Biochemist: The target is a HigA2-like helix-turn-helix domain-containing protein from Cyanophyceae. What site does our 63-residue minibinder cover, given these sequences?

Target: MNQDINFCPGSGNIFEDLGFENADEMLAKAELTRQINLIIQQRQLTDEEISQLLSIEPSQVIELEKGKLLRFSTDDLIRFLKALGKDVEIVVKNTSSISGKLTVTDTESNVMVS

Starting binder: SSLMEQKLELFFEIIFEYYLMLQGVRDLMKAFPGEVMTEEEYQQLKMDVLAEMKRIIEEIFNN

The two are predicted to dock like this:
Amino acid sequence: MNQDINFCPGSGNIFEDLGFENADEMLAKAELTRQINLIIQQRQLTDEEISQLLSIEPSQVIELEKGKLLRFSTDDLIRFLKALGKDVEIVVKNTSSISGKLTVTDTESNVMVS
Amino acid sequence: SSLMEQKLELFFEIIFEYYLMLQGVRDLMKAFPGEVMTEEEYQQLKMDVLAEMKRIIEEIFNN
Repeated sequence: MNQDINFCPGSGNIFEDLGFENADEMLAKAELTRQINLIIQQRQLTDEEISQLLSIEPSQVIELEKGKLLRFSTDDLIRFLKALGKDVEIVVKNTSSISGKLTVTDTESNVMVS
Repeated sequence: SSLMEQKLELFFEIIFEYYLMLQGVRDLMKAFPGEVMTEEEYQQLKMDVLAEMKRIIEEIFNN
């Protein structure tokens, strides 16, 4: 699928390509935030409903919708997904690398495929 | 908040918008194989986005 392996700039992680040291954490937070915003959009939730469901202030709802990744911890985002009716499974695996990686996968990401 | 903090927040908002766009295109390519763009075209789009984001970083932080 990805054909750009060793000859062009770019990886599967835009934050790594931009030089962030915590790139896998930032990518995970971006994906969690994306999934949250998709649910909000699909359910047509108002900002007031989001504030109530997630137990956050109205200003924080705006920050979440804008994708202010520095405003929320990974723990916050997991809690939000659970409040929105998602089960979150954490799978710990051995790594073949010097240090472990953090990834987020949406097993139901085929929402646009009929 | 400080000017540096405001610049970082603006930058991350922009990154997130591009991230959403790239993931959206990828999702459409999965849903409609062969009808959206080729993998080569997608990789070029991603490289164009990267170049634009690096330019924006320089604009935000080095001015």

Structural biologist: The site spans helices and loops, with a hydrophobic patch bordered by charged residues. The binder's first helix lies across target F15, L18, F20, M26 and L70 and extends past E31 and R34. Its second helix faces target I14, D17 and the loop preceding them. All structures and binding outcomes here are computed predictions, not measurements.

Biochemist: The first round is Y19→L, in the binder's first helix. What happens?

Structural biologist: Predicted binding is reduced. Y19 rests against target L27, A30, E31 and R34 and hydrogen-bonds to E31. Leucine is shorter and cannot make that bond, which may matter, but the variant has no reliably modelled placement, so its contacts are unknown. The starting design remains the current lead.

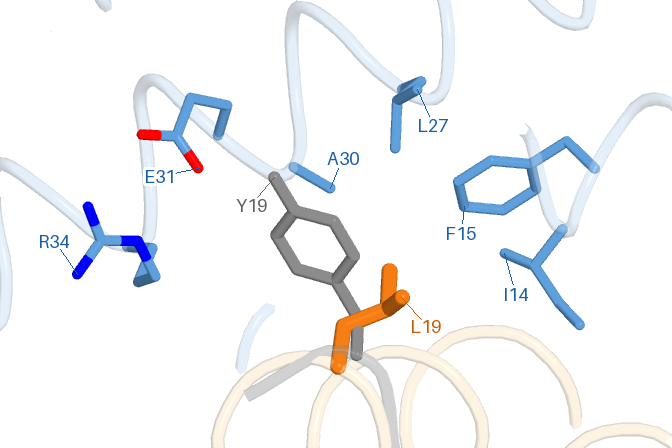
Y19→L is shown with the old side chain in gray, the new one in orange, and target residues including L27, A30, E31 and R34 in blue. The close-ups each come from a single predicted structure, whose polar contacts are dashed; the description keeps to bonds found in a majority of the models.

Biochemist: What about K46→Y, in the second helix?

Structural biologist: Predicted binding is greatly improved. Lysine hydrogen-bonds to the backbone of target S11. Tyrosine instead lies against target I14 and D17, hydrogen-bonding to D17 and the I14 backbone. A rigid ring with a polar tip probably suits this spot by supplying packing and hydrogen bonds together. Although binder F16 loses contact with target R34, this variant becomes the current lead.

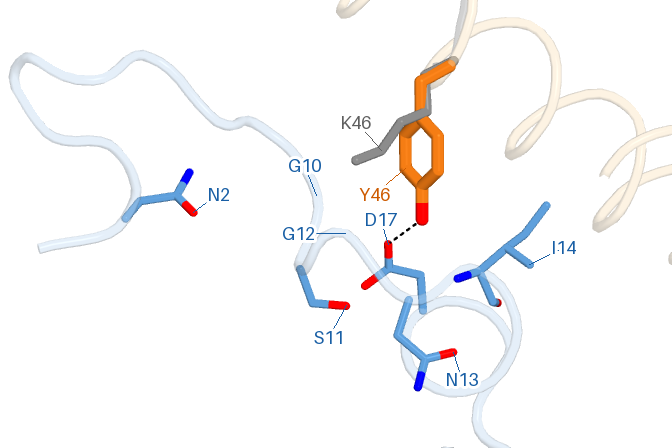
K46→Y is shown beside target S11, I14 and D17.

Biochemist: How does F12→Y fare in the first helix?

Structural biologist: It leaves predicted binding unchanged. Either ring sits among target F15, F20, M26 and L70, and the added hydroxyl finds no hydrogen-bond partner in that hydrophobic patch. Binder F16 regains target R34, without evident benefit. The replacement is not kept.

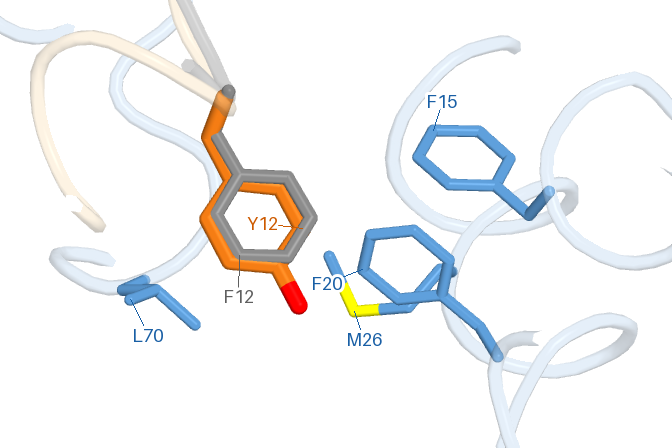
F12→Y is shown among target F15, F20, M26 and L70.

Biochemist: And M47→V, in the second helix?

Structural biologist: Predicted binding is about the same, so M47 stays. The shorter, branched valine still meets P9 in the target's loop, suggesting that this contact doesn't need methionine's length. Elsewhere, binder F16 picks up target R34, while binder F11 loses target L18.

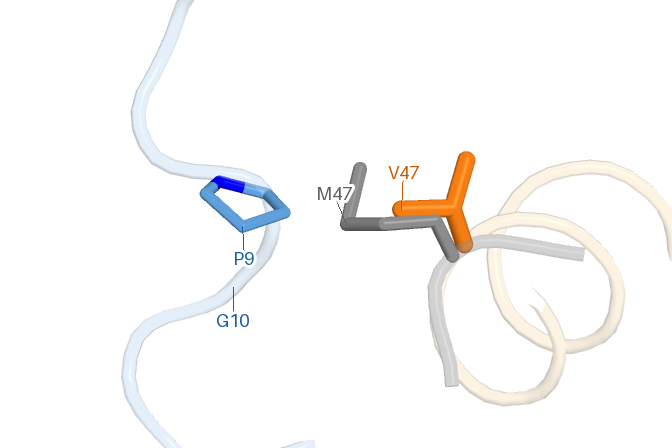
M47→V is shown next to target P9 and G10.

Biochemist: One helical turn earlier, what does Q43→R do?

Structural biologist: There is no appreciable change in predicted binding. Glutamine leans on target F7, whereas arginine finds no stable partner, and binder F16 again reaches target R34. The contact with F7 seems to contribute little. The current lead stands.

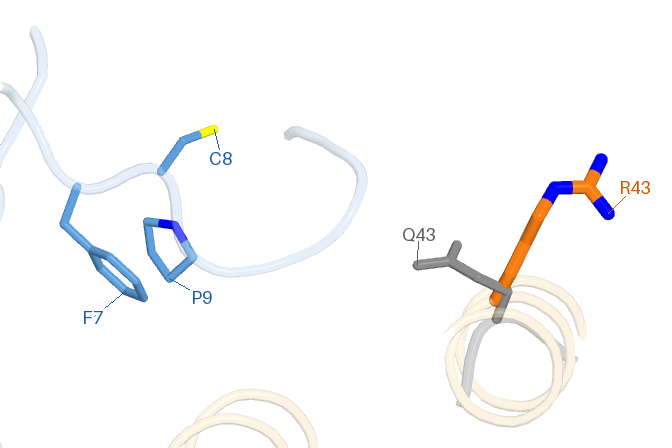
Q43→R is shown near target F7, C8 and P9.

Biochemist: The next round is D27→M, toward the end of the first helix. What is the result?

Structural biologist: Predicted binding holds steady. Aspartate forms a salt bridge with target R34 but also sits near the like charge of target D106. Methionine only grazes R34, which binder F16 now contacts. Removing an attraction and a repulsion together may roughly cancel out. D27 is retained.

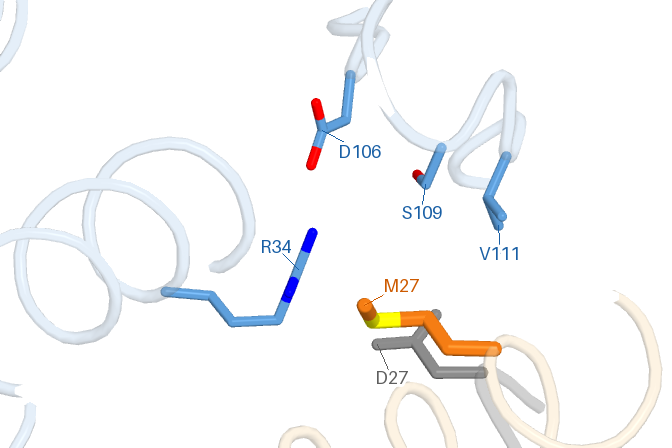
D27→M is shown with target R34, D106, S109 and V111.

Biochemist: Back at binder position 19, how does Y19→R compare?

Structural biologist: Predicted binding is sharply reduced. Arginine keeps the contacts with target L27, A30 and E31 and makes a salt bridge to E31. However, it puts a positive charge beside target R34, where tyrosine offers a ring to rest on, and binder D27 loses its salt bridge to R34. Repulsion and lost packing plausibly outweigh the new pairing, so Y19 stays.

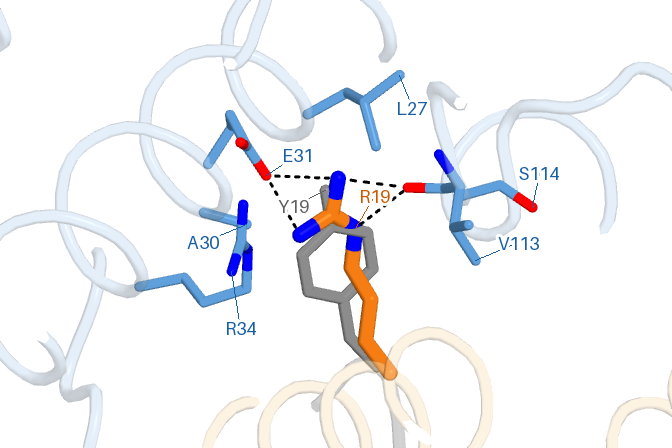
Y19→R is shown against target L27, A30, E31 and R34.

Biochemist: What comes of D27→L?

Structural biologist: Predicted binding is essentially unchanged. Leucine gives up the salt bridge with target R34, removes the charge near target D106, and settles against target S109 and V111. Binder F16 gains target R34, and binder F11 loses target L18. It looks like an even trade of charge interactions for packing, and it isn't carried forward.

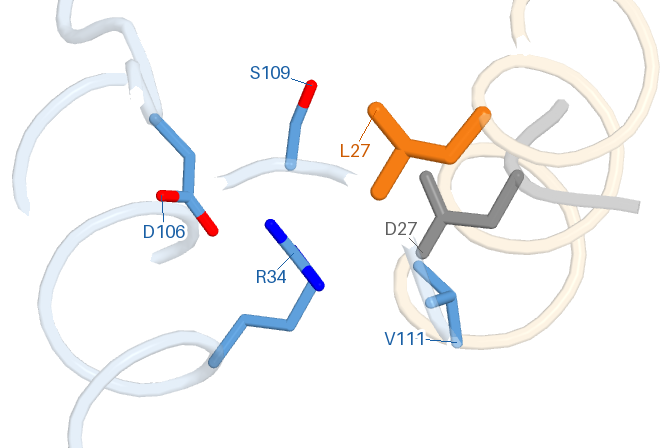
D27→L is shown with target R34, D106, S109 and V111.

Biochemist: And F16→Y, in the middle of the first helix?

Structural biologist: This round leaves predicted binding level. Both rings contact target A30, T33, K66, G67 and L69, and the hydroxyl adds hydrogen bonds to target N37 and the R34 backbone. A polar group must shed water to make such bonds, which may offset their value here. The current lead keeps F16.

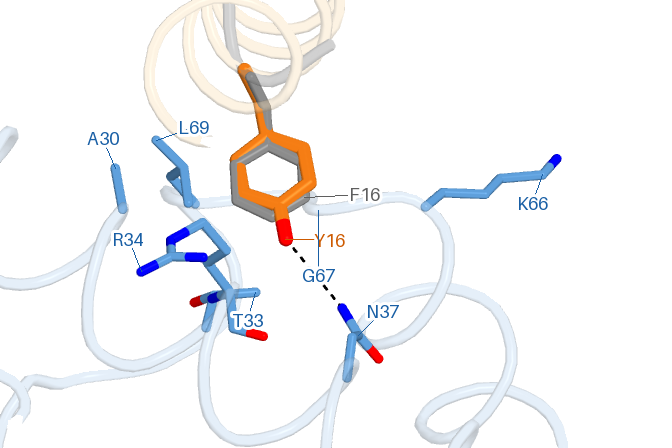
F16→Y is shown among target A30, T33, R34, N37, K66, G67 and L69.

Biochemist: What happens with Y46→Q?

Structural biologist: It reduces predicted binding. Glutamine merely brushes target P9, and the packing and hydrogen bonds with target I14 and D17 disappear. Being able to hydrogen-bond is apparently not enough, perhaps because a flexible chain doesn't position its polar end as the ring does. Y46 remains.

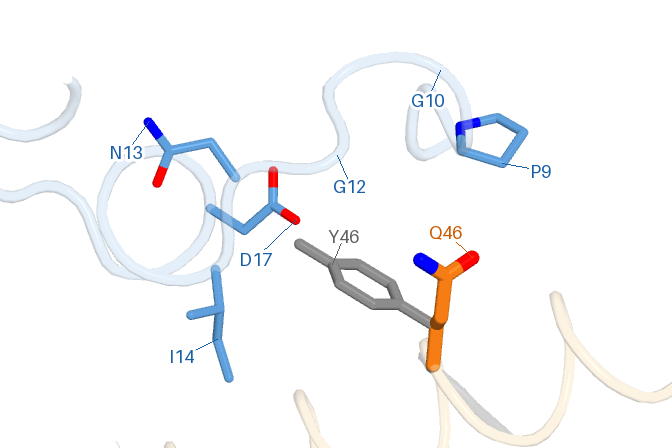
Y46→Q is shown near target P9, I14 and D17.

Biochemist: Next door on the binder, what about M47→Q?

Structural biologist: Predicted binding is unchanged. Methionine's packing against target P9 gives way to glancing contacts with target C8, P9 and G10. Together with the valine result, this suggests a tolerant position at the interface's edge. Methionine stays.

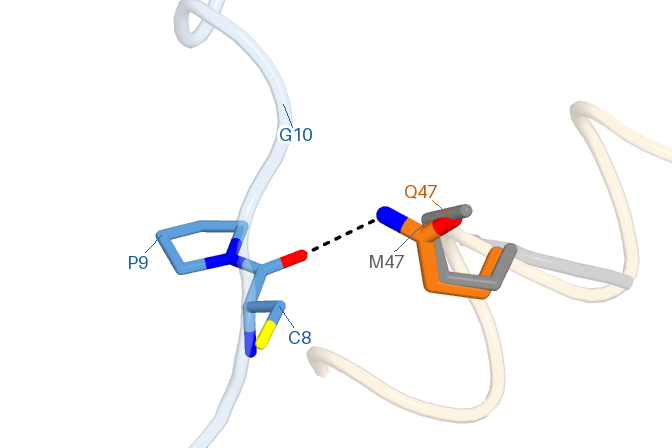
M47→Q is shown beside target C8, P9 and G10.

Biochemist: Farther along the second helix, how does M53→L turn out?

Structural biologist: Predicted binding is improved. In the current lead, methionine contacts target L18, while leucine engages both I14 and L18. Binder L8 also gains target L70, though binder F11 loses target L18. Branched and less flexible, leucine may fit this hydrophobic surface more snugly. The current lead now carries K46→Y/M53→L.

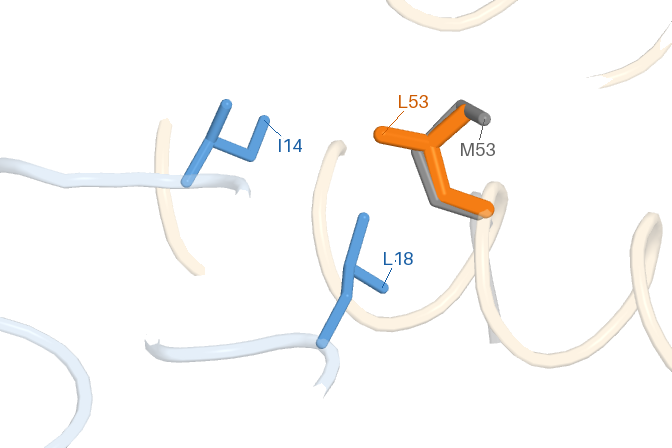
M53→L is shown against target I14 and L18.

Biochemist: On that background, what does L20→K do in the first helix?

Structural biologist: Predicted binding stays about where it is. Both side chains lie against target R34, and binder E13 gains a contact with target K66. Lysine's hydrocarbon stem may stand in for leucine while its charged tip avoids the arginine's. L20 is kept.

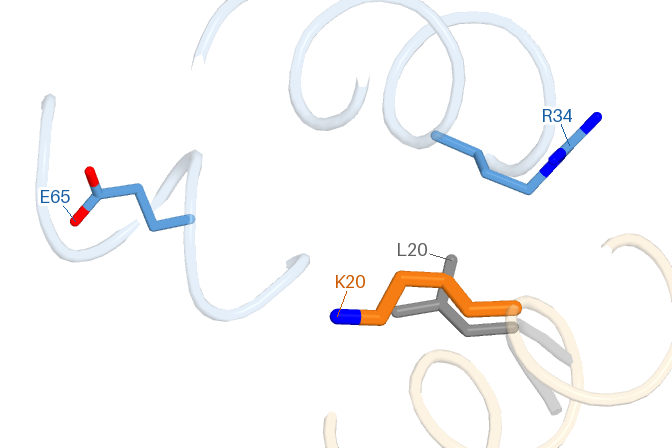
L20→K is shown with target R34 and E65.

Biochemist: What is the outcome for Y46→R?

Structural biologist: Reduced predicted binding. Arginine forms a salt bridge with target D17 but loses tyrosine's packing and its hydrogen bond to the target I14 backbone. Binder L8 also parts from target L70. Complementary charge seems a poor substitute for the ring's fit, so the current lead holds.

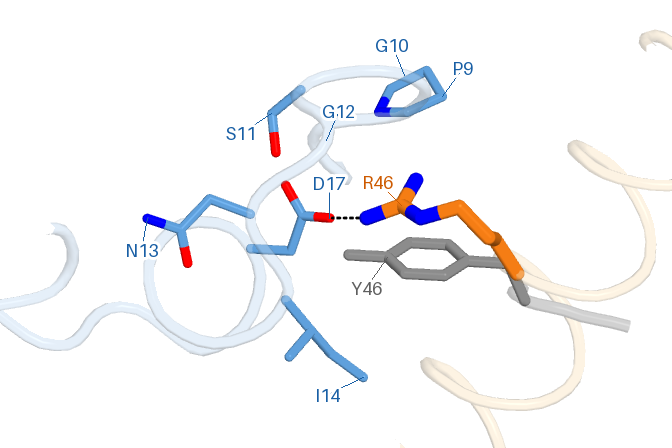
Y46→R is shown beside target I14, D17 and the loop from P9 to N13.

Biochemist: And I15→F, in the first helix?

Structural biologist: Predicted binding is much the same. Isoleucine contacts target F15, L18 and F20, while the larger ring keeps F15 and L18 and exchanges F20 for I14. Binder E13 switches its salt bridge from target K68 to K66, and binder F16 loses target A30. The interface appears to accommodate the bulk without profiting, and I15 stays.

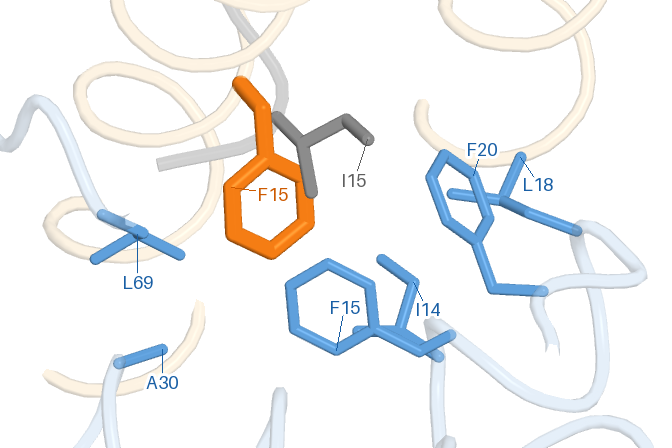
Binder I15→F is shown among target I14, F15, L18 and F20.

Biochemist: How does Y46→F compare with the current lead?

Structural biologist: Here predicted binding is reduced. Phenylalanine rests on target G12 and I14 but cannot hydrogen-bond to D17 or the I14 backbone. Binder L8 and F16 lose target L70 and L69, respectively, while binder E13 gains target K66. Since only the hydroxyl is removed, its bonds probably account for part of tyrosine's advantage. Y46 is retained.

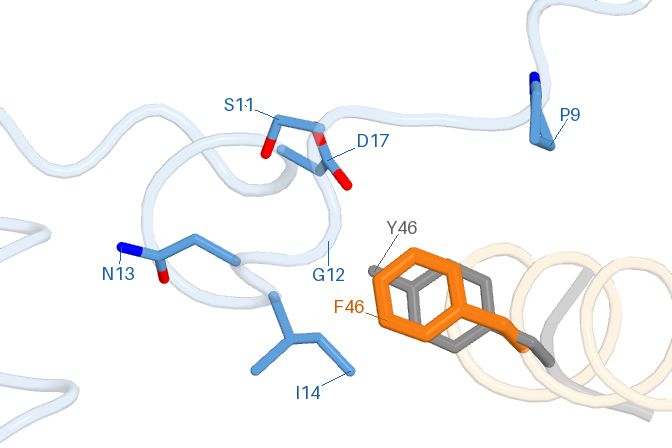
Y46→F is shown near target G12, I14 and D17.

Biochemist: What about Y18→F, in the binder's first helix?

Structural biologist: That makes no real difference to predicted binding. Neither ring has a lasting contact with the target, so this hydroxyl has no interface bond to lose. Binder E13 gains target K66, and binder F16 loses target L69. The replacement is set aside.

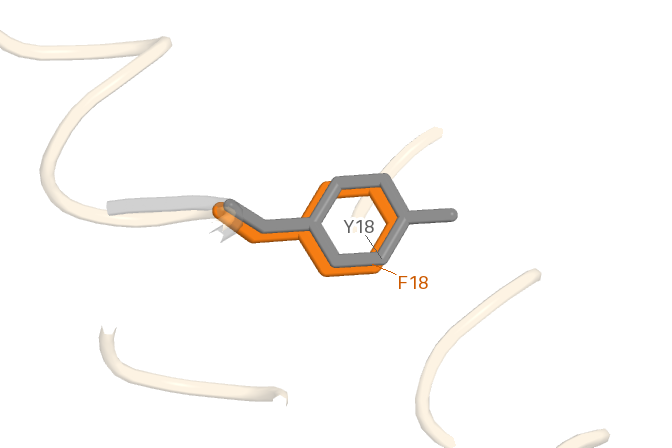
Y18→F is shown with no target residue close enough to be drawn.

Biochemist: What does F12→L do?

Structural biologist: It improves predicted binding. Leucine keeps target F20, M26 and L70 but no longer reaches target F15. Meanwhile, binder L8 gains target F20, and binder F11 recovers target L18. As phenylalanine and tyrosine fare alike here, the smaller side chain may help by letting its neighbours settle onto the patch. F12→L joins the current lead.

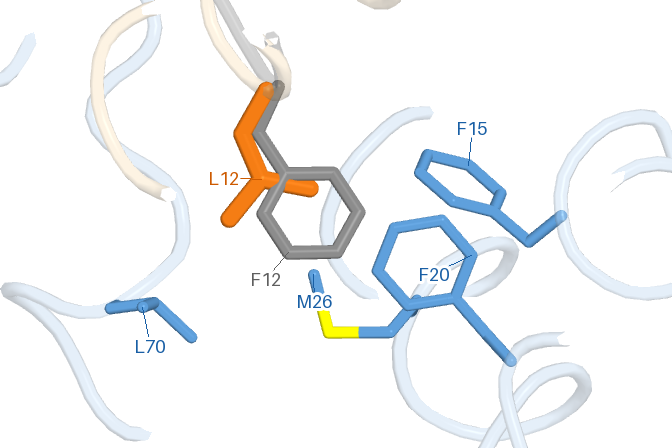
F12→L is shown among target F15, F20, M26 and L70.

Biochemist: With that in place, how does Y46→H fare?

Structural biologist: Predicted binding is reduced. In this background, tyrosine lies against target G10 and I14 and hydrogen-bonds to D17 and the I14 backbone. Histidine only skims D17, and binder E9 loses its salt bridge with target K68. This ring is polar but probably too short to reach the same partners, so Y46 stays.

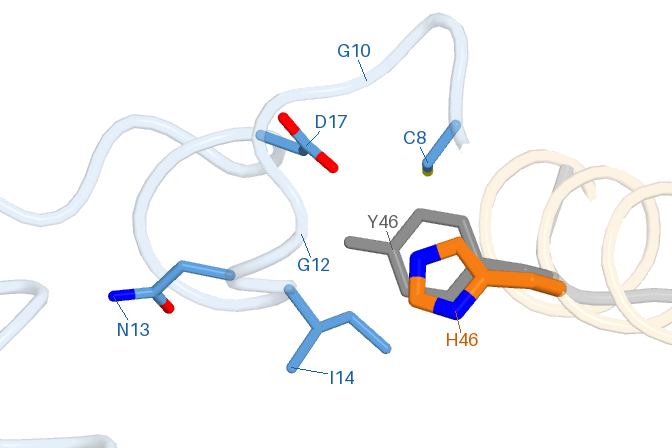
Y46→H is shown beside target G10, I14 and D17.

Biochemist: Which design comes out best overall?

Structural biologist: The one carrying F12→L/K46→Y/M53→L. Its predicted binding is greatly improved over the start, and its interface is modelled with confidence.

Final binder: SSLMEQKLELFLEIIFEYYLMLQGVRDLMKAFPGEVMTEEEYQQLYMDVLAELKRIIEEIFNN

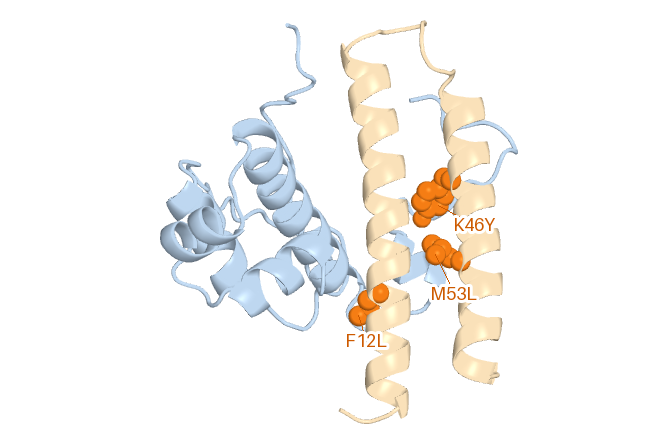
The final complex is shown with the target in pale blue, the binder in pale orange, and the side chains from F12→L/K46→Y/M53→L as orange spheres.

Biochemist: So what does this target want from a binder?

Structural biologist: The predictions favor a hydrophobic core flanked by well-placed tyrosines. Binder Y46 combines ring packing with hydrogen bonds at target I14 and D17, and lysine, glutamine, arginine, phenylalanine and histidine all fall short. Binder Y19 hydrogen-bonds to target E31 while resting against R34. Leucine is disfavored there, and arginine strongly so.

In the core, they favor leucine at binder 12, against target F20, M26 and L70, and at binder 53, against target I14 and L18. Binder L8, F11, I15, F16 and L50 complete that surface, with phenylalanine tolerated at 15 and tyrosine at 16. Binder E9 and E13 face target K68, and E9 also pairs with target R71, though no round tests either glutamate.

Binder positions 18, 20, 27, 43 and 47 accept the replacements tried without gain. The predictions argue against assuming that more bulk or another hydrogen bond will help, and against trading either interface tyrosine for a salt bridge, especially when that puts a positive charge at binder 19, beside target R34.